A surface that mixes charged and greasy side chains poses a double problem: a binder must cover the hydrocarbon without burying charges that have no partner. Such is the helical site considered here, on a putative TetR family transcriptional regulator from Sphingomonadaceae, and the binder is a nanobody. Nothing here comes from an assay, since structures and binding outcomes alike are computed.

Target sequence: MARIQGLSQREQNKRNMRHAILKAARAKFEHAGIADTTMDEIAVAADVSRATLYNYFPSRSDIVAALVERMDDDFIALIYRHCDQPGSTAERIVALFTASARALEADADVTRRLVGISWQGWGGDIGVSRISRLMDAFVRLLGGPHGADDVRKDVDVRLIAEMLVSVYVGVIHNWYSADAYPLEKRLAAAGRVIAESVLAR

Starting nanobody: EVQLVESGGGVVQPGGSLRLSCVASRIDDDSRFLAWYRQTPGNQRDWLATISYYYPPDYADSVKGRFTVSRDNAKNTVYLQMNSLRPEDTALYYCRDLPPMYWGQGTLVTVSS

Backbone model:
């Protein structure tokens, strides 16, 4: 018999514990950096036993992957919001890049540190999964109900999506790396330049 | 696969308030981003609000200041608090999960004298 009203108490407790561990780990990584934060320190901060922590996350790398997934989820949700907006595909790309910059700058101290965590998770197996998820979302933006006719057809749409991911990530990295970086202006400008290359002639 | 159930719709007078709920029933996932949309007859669904993990909540200009999203992770529930309701807020309200792009069944809100 399917349960429609939501999670059982056991399921709710498990979800709450996972969330508490991720929140504690994020705070520790932001304070001391990933390399200088131990699993024992995370367990203490989350008020769980070492054994319980390892049952949820076998390694520190798995915790980093989960935090990165949540950050990517936020951006992917924003991409999907812009899939449904009117206007040209170029206009939607610029609006998306602008909206992302505003979201990151709204609580810049927190989000800049999360970007630092996210950057360290960009390589290896985590990076492969991240690229695939982001490209899939951009493919939907490029092929959505408002944009399918105005996107160039002489280039594989997957390559266009990869280009958009690369430009976005590159600008975010510059923001992370530099003091007083004008993220909204730079990301909007990068969006305008790259979006022109997406349009059919 | 996520099943989404909206509830809390009803009939309310102008200036009144309602709180909508969206419950995601999948046991193997965290609470996900959820977005609220609404639809009037003959029109496309309009985006209203999004709740995120790290980003601040975001709102369409038409509802900013009147609507508030929140999340209760223990219940795997996202809420839309709607205040200062107007007749033009009359619509079928939906929540939407991230990929795949599932829609709930919707809950009807009617704002009338």
């Amino acid at each position: 018999m399917a349960r429609i009203q939501g999670l059982s108490q056991r399921e709710q407790n498990k979800r709450n514990m996972r969330h508490a561990i991720l929140k504690a780990a994020r705070a520790k990584f932001e304070h001391a950096g990933i390399a200088d934060t131990t699993m024992d320190e995370i367990a203490v901060a989350a008020d769980v036993s070492r054994a319980t922590l390892y049952n949820y996350f076998p390694s520190r790398s798995d915790i980093v992957a989960a935090l990165v997934e949540r950050m990517d989820d936020d951006f992917i949700a924003l991409i999907y919001r812009h899939c449904d907006q009117p206007g040209s595909t170029a206009e939607r790309i610029v609006a998306l890049f602008t909206a992302s910059a505003r979201a990151l700058e709204a609580d810049a101290d927190v989000t800049r540190r999360l970007v630092g965590i996210s950057w360290q998770g960009w390589g290896g197996d985590i990076g492969v999964s991240r690229i695939s998820r982001l490209m899939d979302a951009f493919v939907r933006l490029l092929g959505g109900p408002h944009g399918a006719d105005d996107v160039r057809k002489d280039v594989d749409v997957r390559l266009i999506a990869e280009m958009l991911v690369s430009v976005y990530v590159g600008v975010i990295h510059n923001w992370y790396s530099a003091d007083a970086y004008p993220l909204e202006k730079r990301l909007a400008a990068a969006g305008r330049v790259i979006a022109e290359s997406v349009l059919a002639r | 696969e996520v099943q989404l159930v909206e509830s809390g719709g009803g009939v309310v007078q102008p200036g009144g308030s309602l709180r909508l709920s969206c419950v995601a029933s999948r046991i193997d996932d965290d609470s996900r981003f959820l977005a609220w949309y609404r639809q009037t007859p003959g029109n496309q669904r309009d985006w209203l609000a999004t709740i995120s993990y790290y980003y601040p909540p975001d709102y369409a200009d038409s509802v900013k200041g009147r609507f508030t999203v929140s999340r209760d992770n223990a219940k795997n529930t996202v809420y839309l608090q709607m205040n200062s309701l107007r007749p033009e807020d009359t619509a079928l309200y939906y929540c939407r999960d991230l990929p795949p792009m599932y829609w709930g069944q919707g809950t009807l809100v009617t704002v009338s004298s």

Residues are numbered sequentially along each chain, not by an antibody scheme. Each step mutates the running best, which at first is the starting nanobody.

We begin with D29→N + Y53→F. D29, in CDR1, grazes target R15, while Y53, in CDR2, rests against target R70 and D73 and forms a backbone hydrogen bond with D74. The pair likely disfavors complex formation. The model cannot place this variant reliably, so the loss of a charge and the loss of a hydroxyl remain equal suspects.

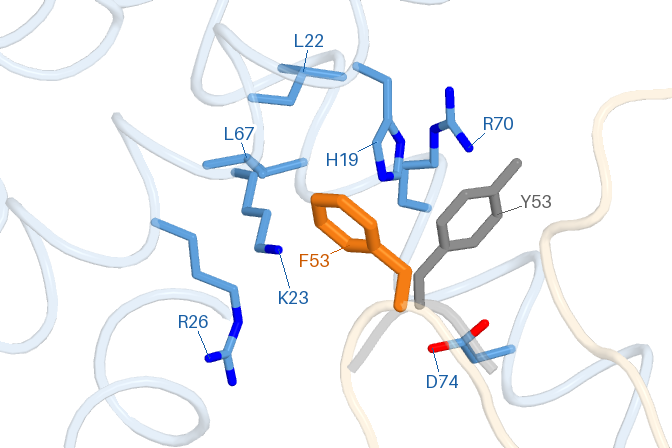
Y53→F near target H19, R70 and D74, with the old side chain in gray, the new one in orange and target residues in blue. The close-ups each come from a single predicted structure, whose polar contacts are dashed; the description keeps to bonds found in a majority of the models.

The next step is Y53→W + L98→F. It enlarges both the ring beside target R70 and D73 and the CDR3 leucine that touches target A77 and Y80. In the prediction, this binder underperforms the running best. Its position on the target is uncertain; either larger ring might crowd the interface.

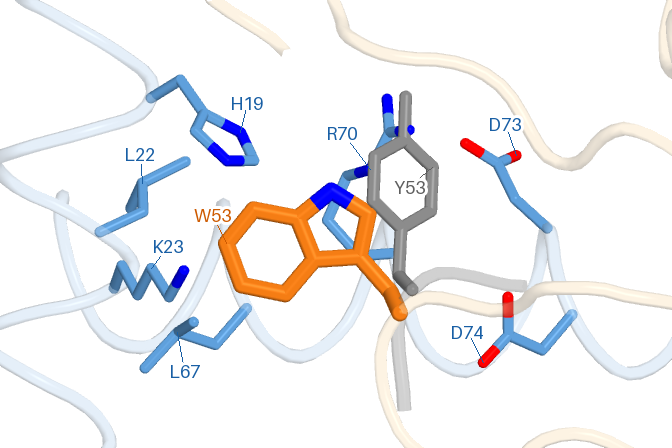
Y53→W among target H19, R70, D73 and D74.

P56→L replaces a CDR2 proline that lies against target A103 and A106. The mutation severely compromises predicted affinity, and no trustworthy arrangement of the complex emerges. Proline restricts the backbone, so it may hold the loop in shape, or leucine may simply be too large here.

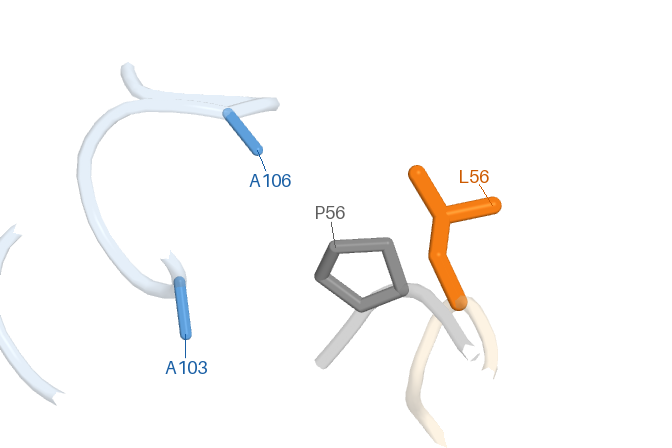
P56→L beside target A103 and A106, with the variant overlaid on the earlier design's pose.

D30→S + F33→V changes CDR1. D30 forms salt bridges with target R15, R18 and R70, and F33 touches target A77. Edited this way, the binder is expected to bind much more strongly, and it becomes the running best. S30 lies against R15 and hydrogen-bonds to its backbone, while V33 meets D73, D74 and A77. Binder R26 gains a backbone hydrogen bond to R15 and binder N73 a hydrogen bond to target H19, although binder R32 now sits near the like-charged R15. Smaller side chains may let the loop settle closer, but neither mutation can be credited alone.

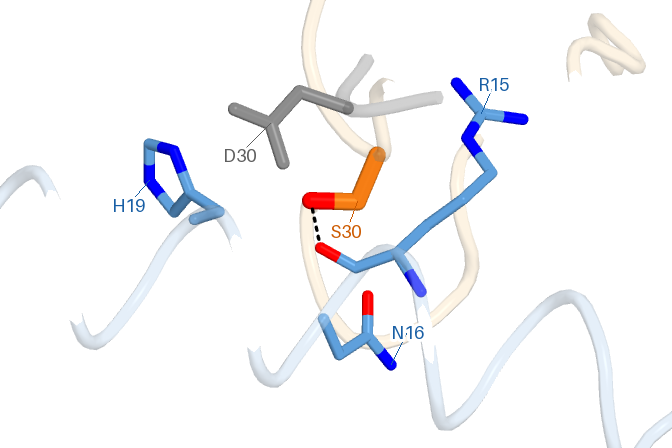
D30→S near target R15, N16 and H19, with the old binder overlaid on the new pose.

S52→R + D58→E alters CDR2, where S52 just brushes target D74 and D58 forms a salt bridge with target R81. The predicted verdict is severe impairment, with no dependable binding geometry. Both charges look complementary on paper, but arginine may not fit, or the longer acid may misalign the bridge.

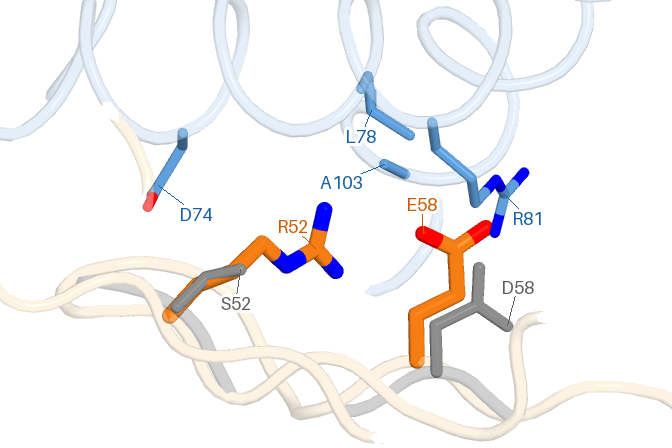
S52→R + D58→E near target D74, L78, R81 and A103.

Y54→F removes the hydroxyl from a CDR2 ring that nestles among target R26, R70, M71 and L114, with a backbone hydrogen bond to D74. This likely leaves complex formation about unaffected, so the running best stands. F54 keeps that bond and most neighbors, exchanging L114 for L67. The hydroxyl appears dispensable.

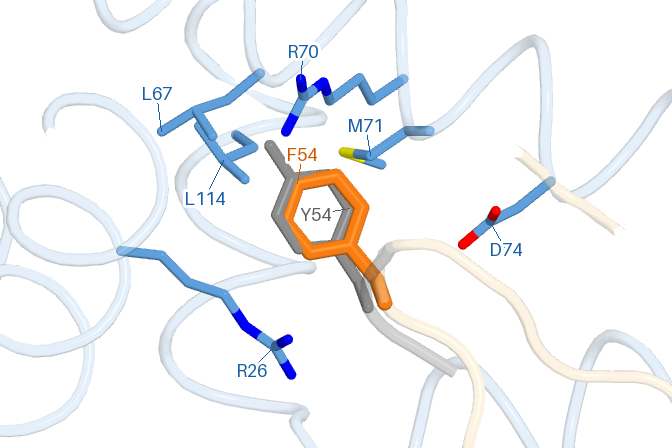
Y54→F among target R26, L67, R70, M71, D74 and L114.

Y54→W puts a larger ring in the same pocket, by target M71 and L114. As modelled, the binder performs much like the running best, and tyrosine stays. W54 reaches target L67, V110 and T111 and adds hydrogen bonds to T111 and target R26, but contact with R70 goes, as do some CDR1 contacts. The pocket seems to have room, with gains perhaps offset by losses.

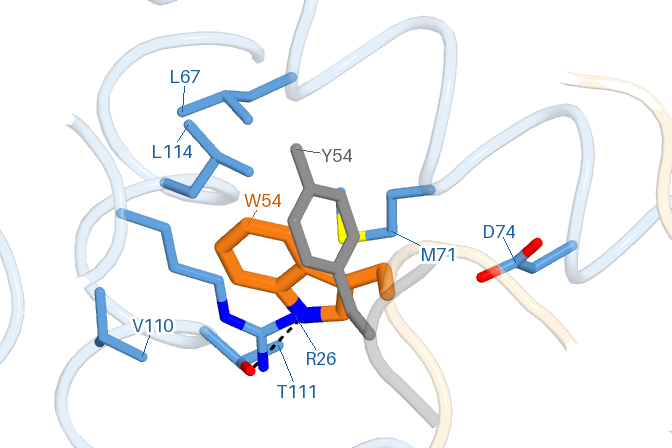
Y54→W among target R26, M71, V110, T111 and L114.

D58→R + R96→L changes the binder's partners in salt bridges: D58 pairs with target R81, and R96, in CDR3, pairs with target D84 while lying near R140. Together the mutations sharply compromise predicted affinity. The complex is too uncertain to read, but an arginine facing R81 would plausibly be repelled, and leucine cannot pair with D84.

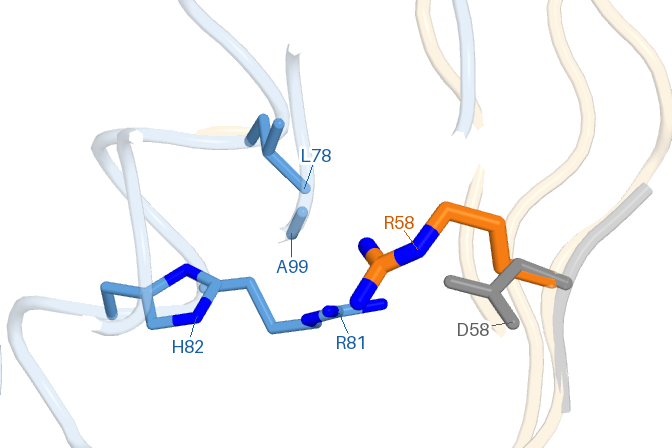
D58→R near target L78, R81 and H82, with the variant overlaid on the earlier design's pose.

Y54→H returns to the ring held between target R26, R70, M71 and L114. With this mutation, the binder is expected to bind less strongly. H54 hydrogen-bonds to target R26 and keeps the other neighbors, while binder P56 loses contact with target A103. Set beside phenylalanine and tryptophan, histidine may be too small and polar for this pocket.

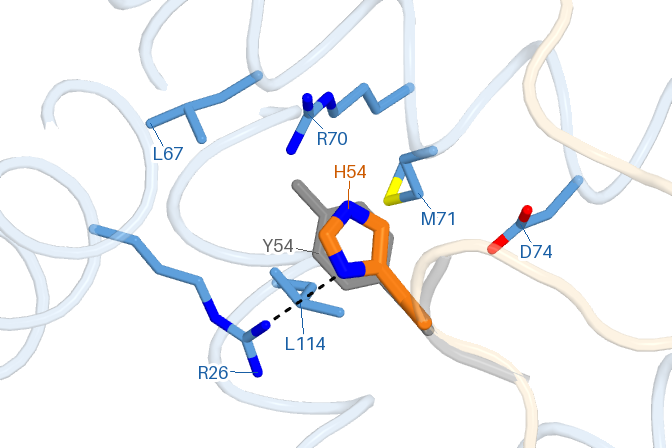
Y54→H among target R26, R70, M71, D74 and L114.

Y53→D + Y55→I replaces the tyrosines on either side of Y54. Both make backbone hydrogen bonds with target D74; Y53 also lies along R70 and D73, and Y55 covers F75, L78, A103 and L104. The computed verdict is severe impairment, and the model finds no convincing placement. An acid beside D73 and D74 could be repelled, and isoleucine could cover the greasy patch poorly.

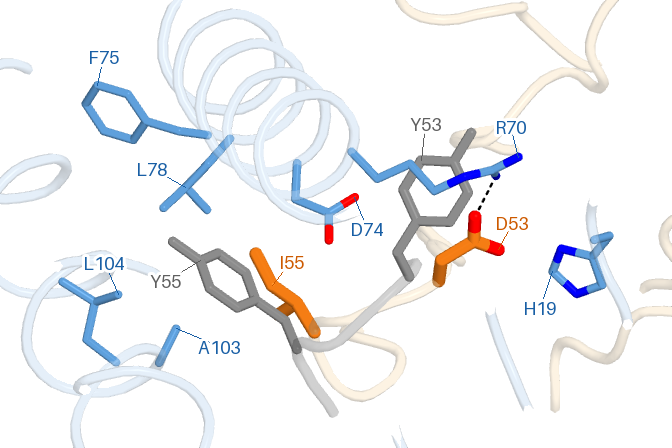
Y53→D + Y55→I near target R70, D74, F75, L78 and L104.

S31→G removes a small CDR1 side chain that touches target H19. It likely leaves complex formation much as it is, and is not kept. G31 makes no lasting contact, while binder S30 gains a hydrogen bond to target N16. The serine seems to contribute little, or its neighbors compensate.

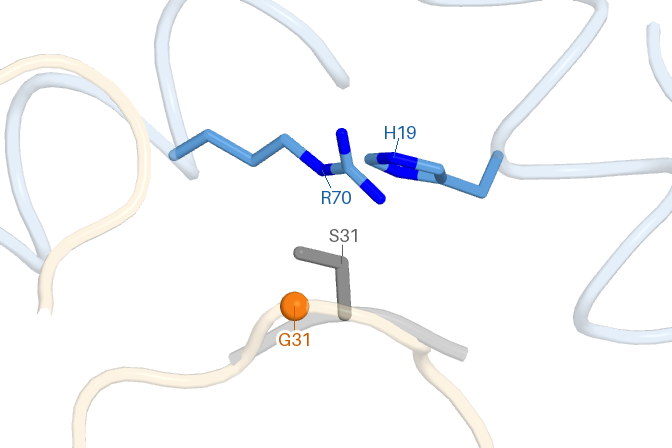
S31→G near target H19 and R70.

Y53→V + Y54→L swaps adjacent rings for aliphatic groups, one along target R70, D73 and D74, the other by M71 and L114. In the prediction, the binder falls far short of the running best, and its docking is unresolved. Greasiness alone may not replace broad, flat rings, though the blame cannot be divided.

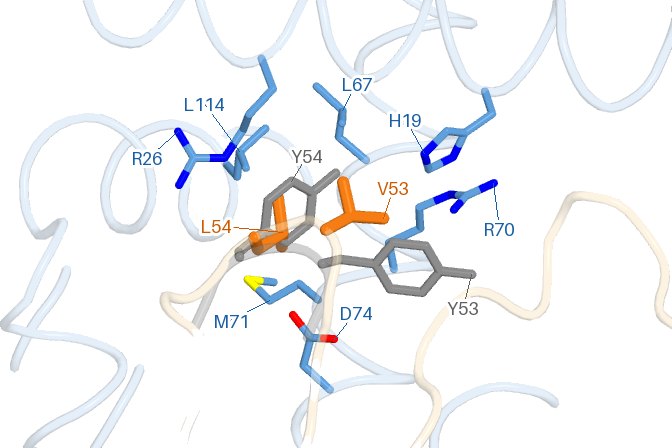
Y53→V + Y54→L near target R26, R70, M71, D74 and L114.

D28→G + L98→I combines a CDR1 acid that skims target R18 with the CDR3 leucine, which now spans target D73, I76, A77 and Y80. The mutations compromise predicted affinity. G28 only grazes R15, and I98 retains just A77 and Y80. Branching nearer the backbone may shorten the side chain's reach, but glycine could also loosen CDR1.

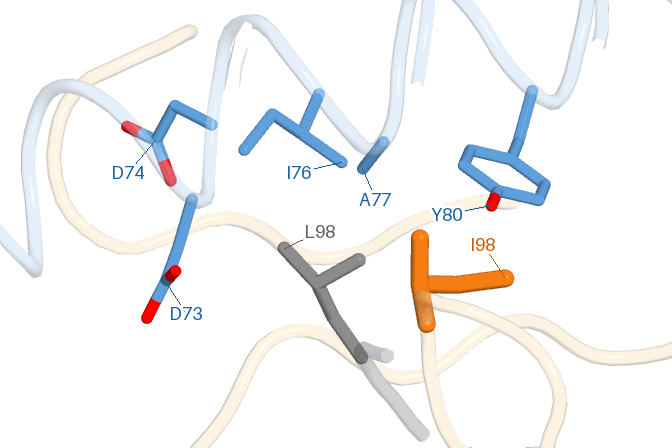
L98→I against target D73, I76, A77 and Y80.

P99→L changes a CDR3 proline that touches target Y80. So edited, the binder is expected to bind more strongly, and it becomes the running best. L99 keeps Y80 and extends to D73 and I76, although binder V33 loses D73 and D74 and binder R26 loses its bond to R15. Leucine probably covers the hydrophobic face of this helix more fully.

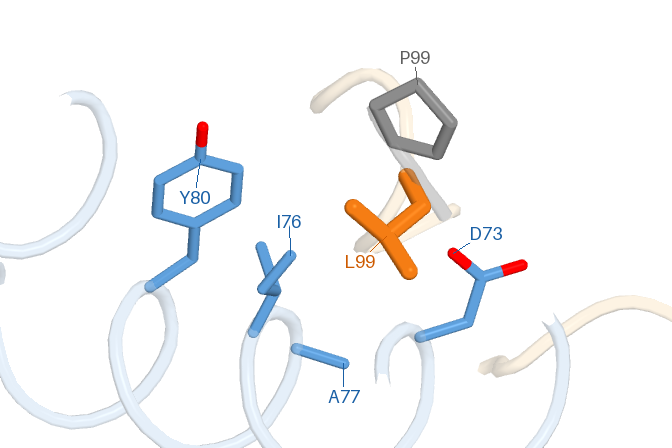
P99→L against target D73, I76, A77 and Y80.

Y54→A cuts the ring among target R26, R70, M71 and L114 down to a methyl group. The predicted verdict is impairment. A54 makes backbone hydrogen bonds with target R26 and D74 but rests only against M71, and binder Y53 and L99 also lose contacts. As with histidine, the pocket appears to miss a large hydrophobic ring.

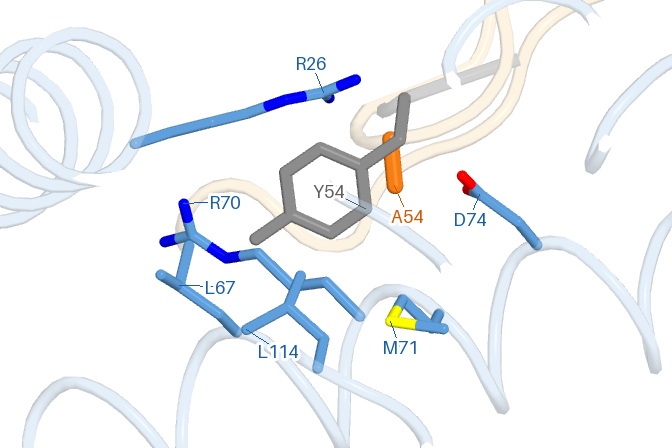
Y54→A among target R26, R70, M71, D74 and L114.

The best design overall carries D30→S + F33→V + P99→L. It is predicted to bind far better than the starting nanobody, with a confidently modelled interface.

Final nanobody: EVQLVESGGGVVQPGGSLRLSCVASRIDDSSRVLAWYRQTPGNQRDWLATISYYYPPDYADSVKGRFTVSRDNAKNTVYLQMNSLRPEDTALYYCRDLLPMYWGQGTLVTVSS

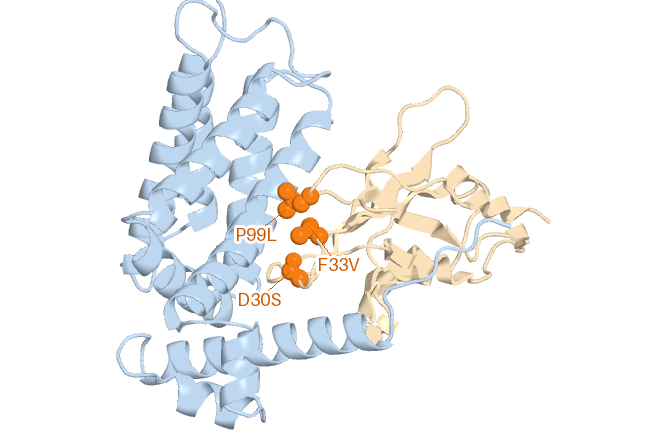
The final complex, with the target in pale blue, the binder in pale orange and side chains that differ from the start as orange spheres.

The predictions favor an interface centered on binder Y53, Y54 and Y55, all making backbone hydrogen bonds with target D74. Position 54 wants a large aromatic ring: tyrosine, phenylalanine and tryptophan serve about equally, while histidine and alanine fall short. Tyrosines at 53 and 55 are the safer choice, although they were changed only alongside other mutations, and position 56 prefers proline to leucine.

Around this center, the predictions favor leucines at 98 and 99, facing target I76, A77 and Y80, and the small pair S30 and V33 in CDR1. They also support keeping D58 and R96 opposite target R81 and D84, again on the evidence of paired mutations. Avoid stripping the CDR2 rings, setting like charges face to face, or assuming that an extra hydrogen bond or salt bridge will outweigh a good fit.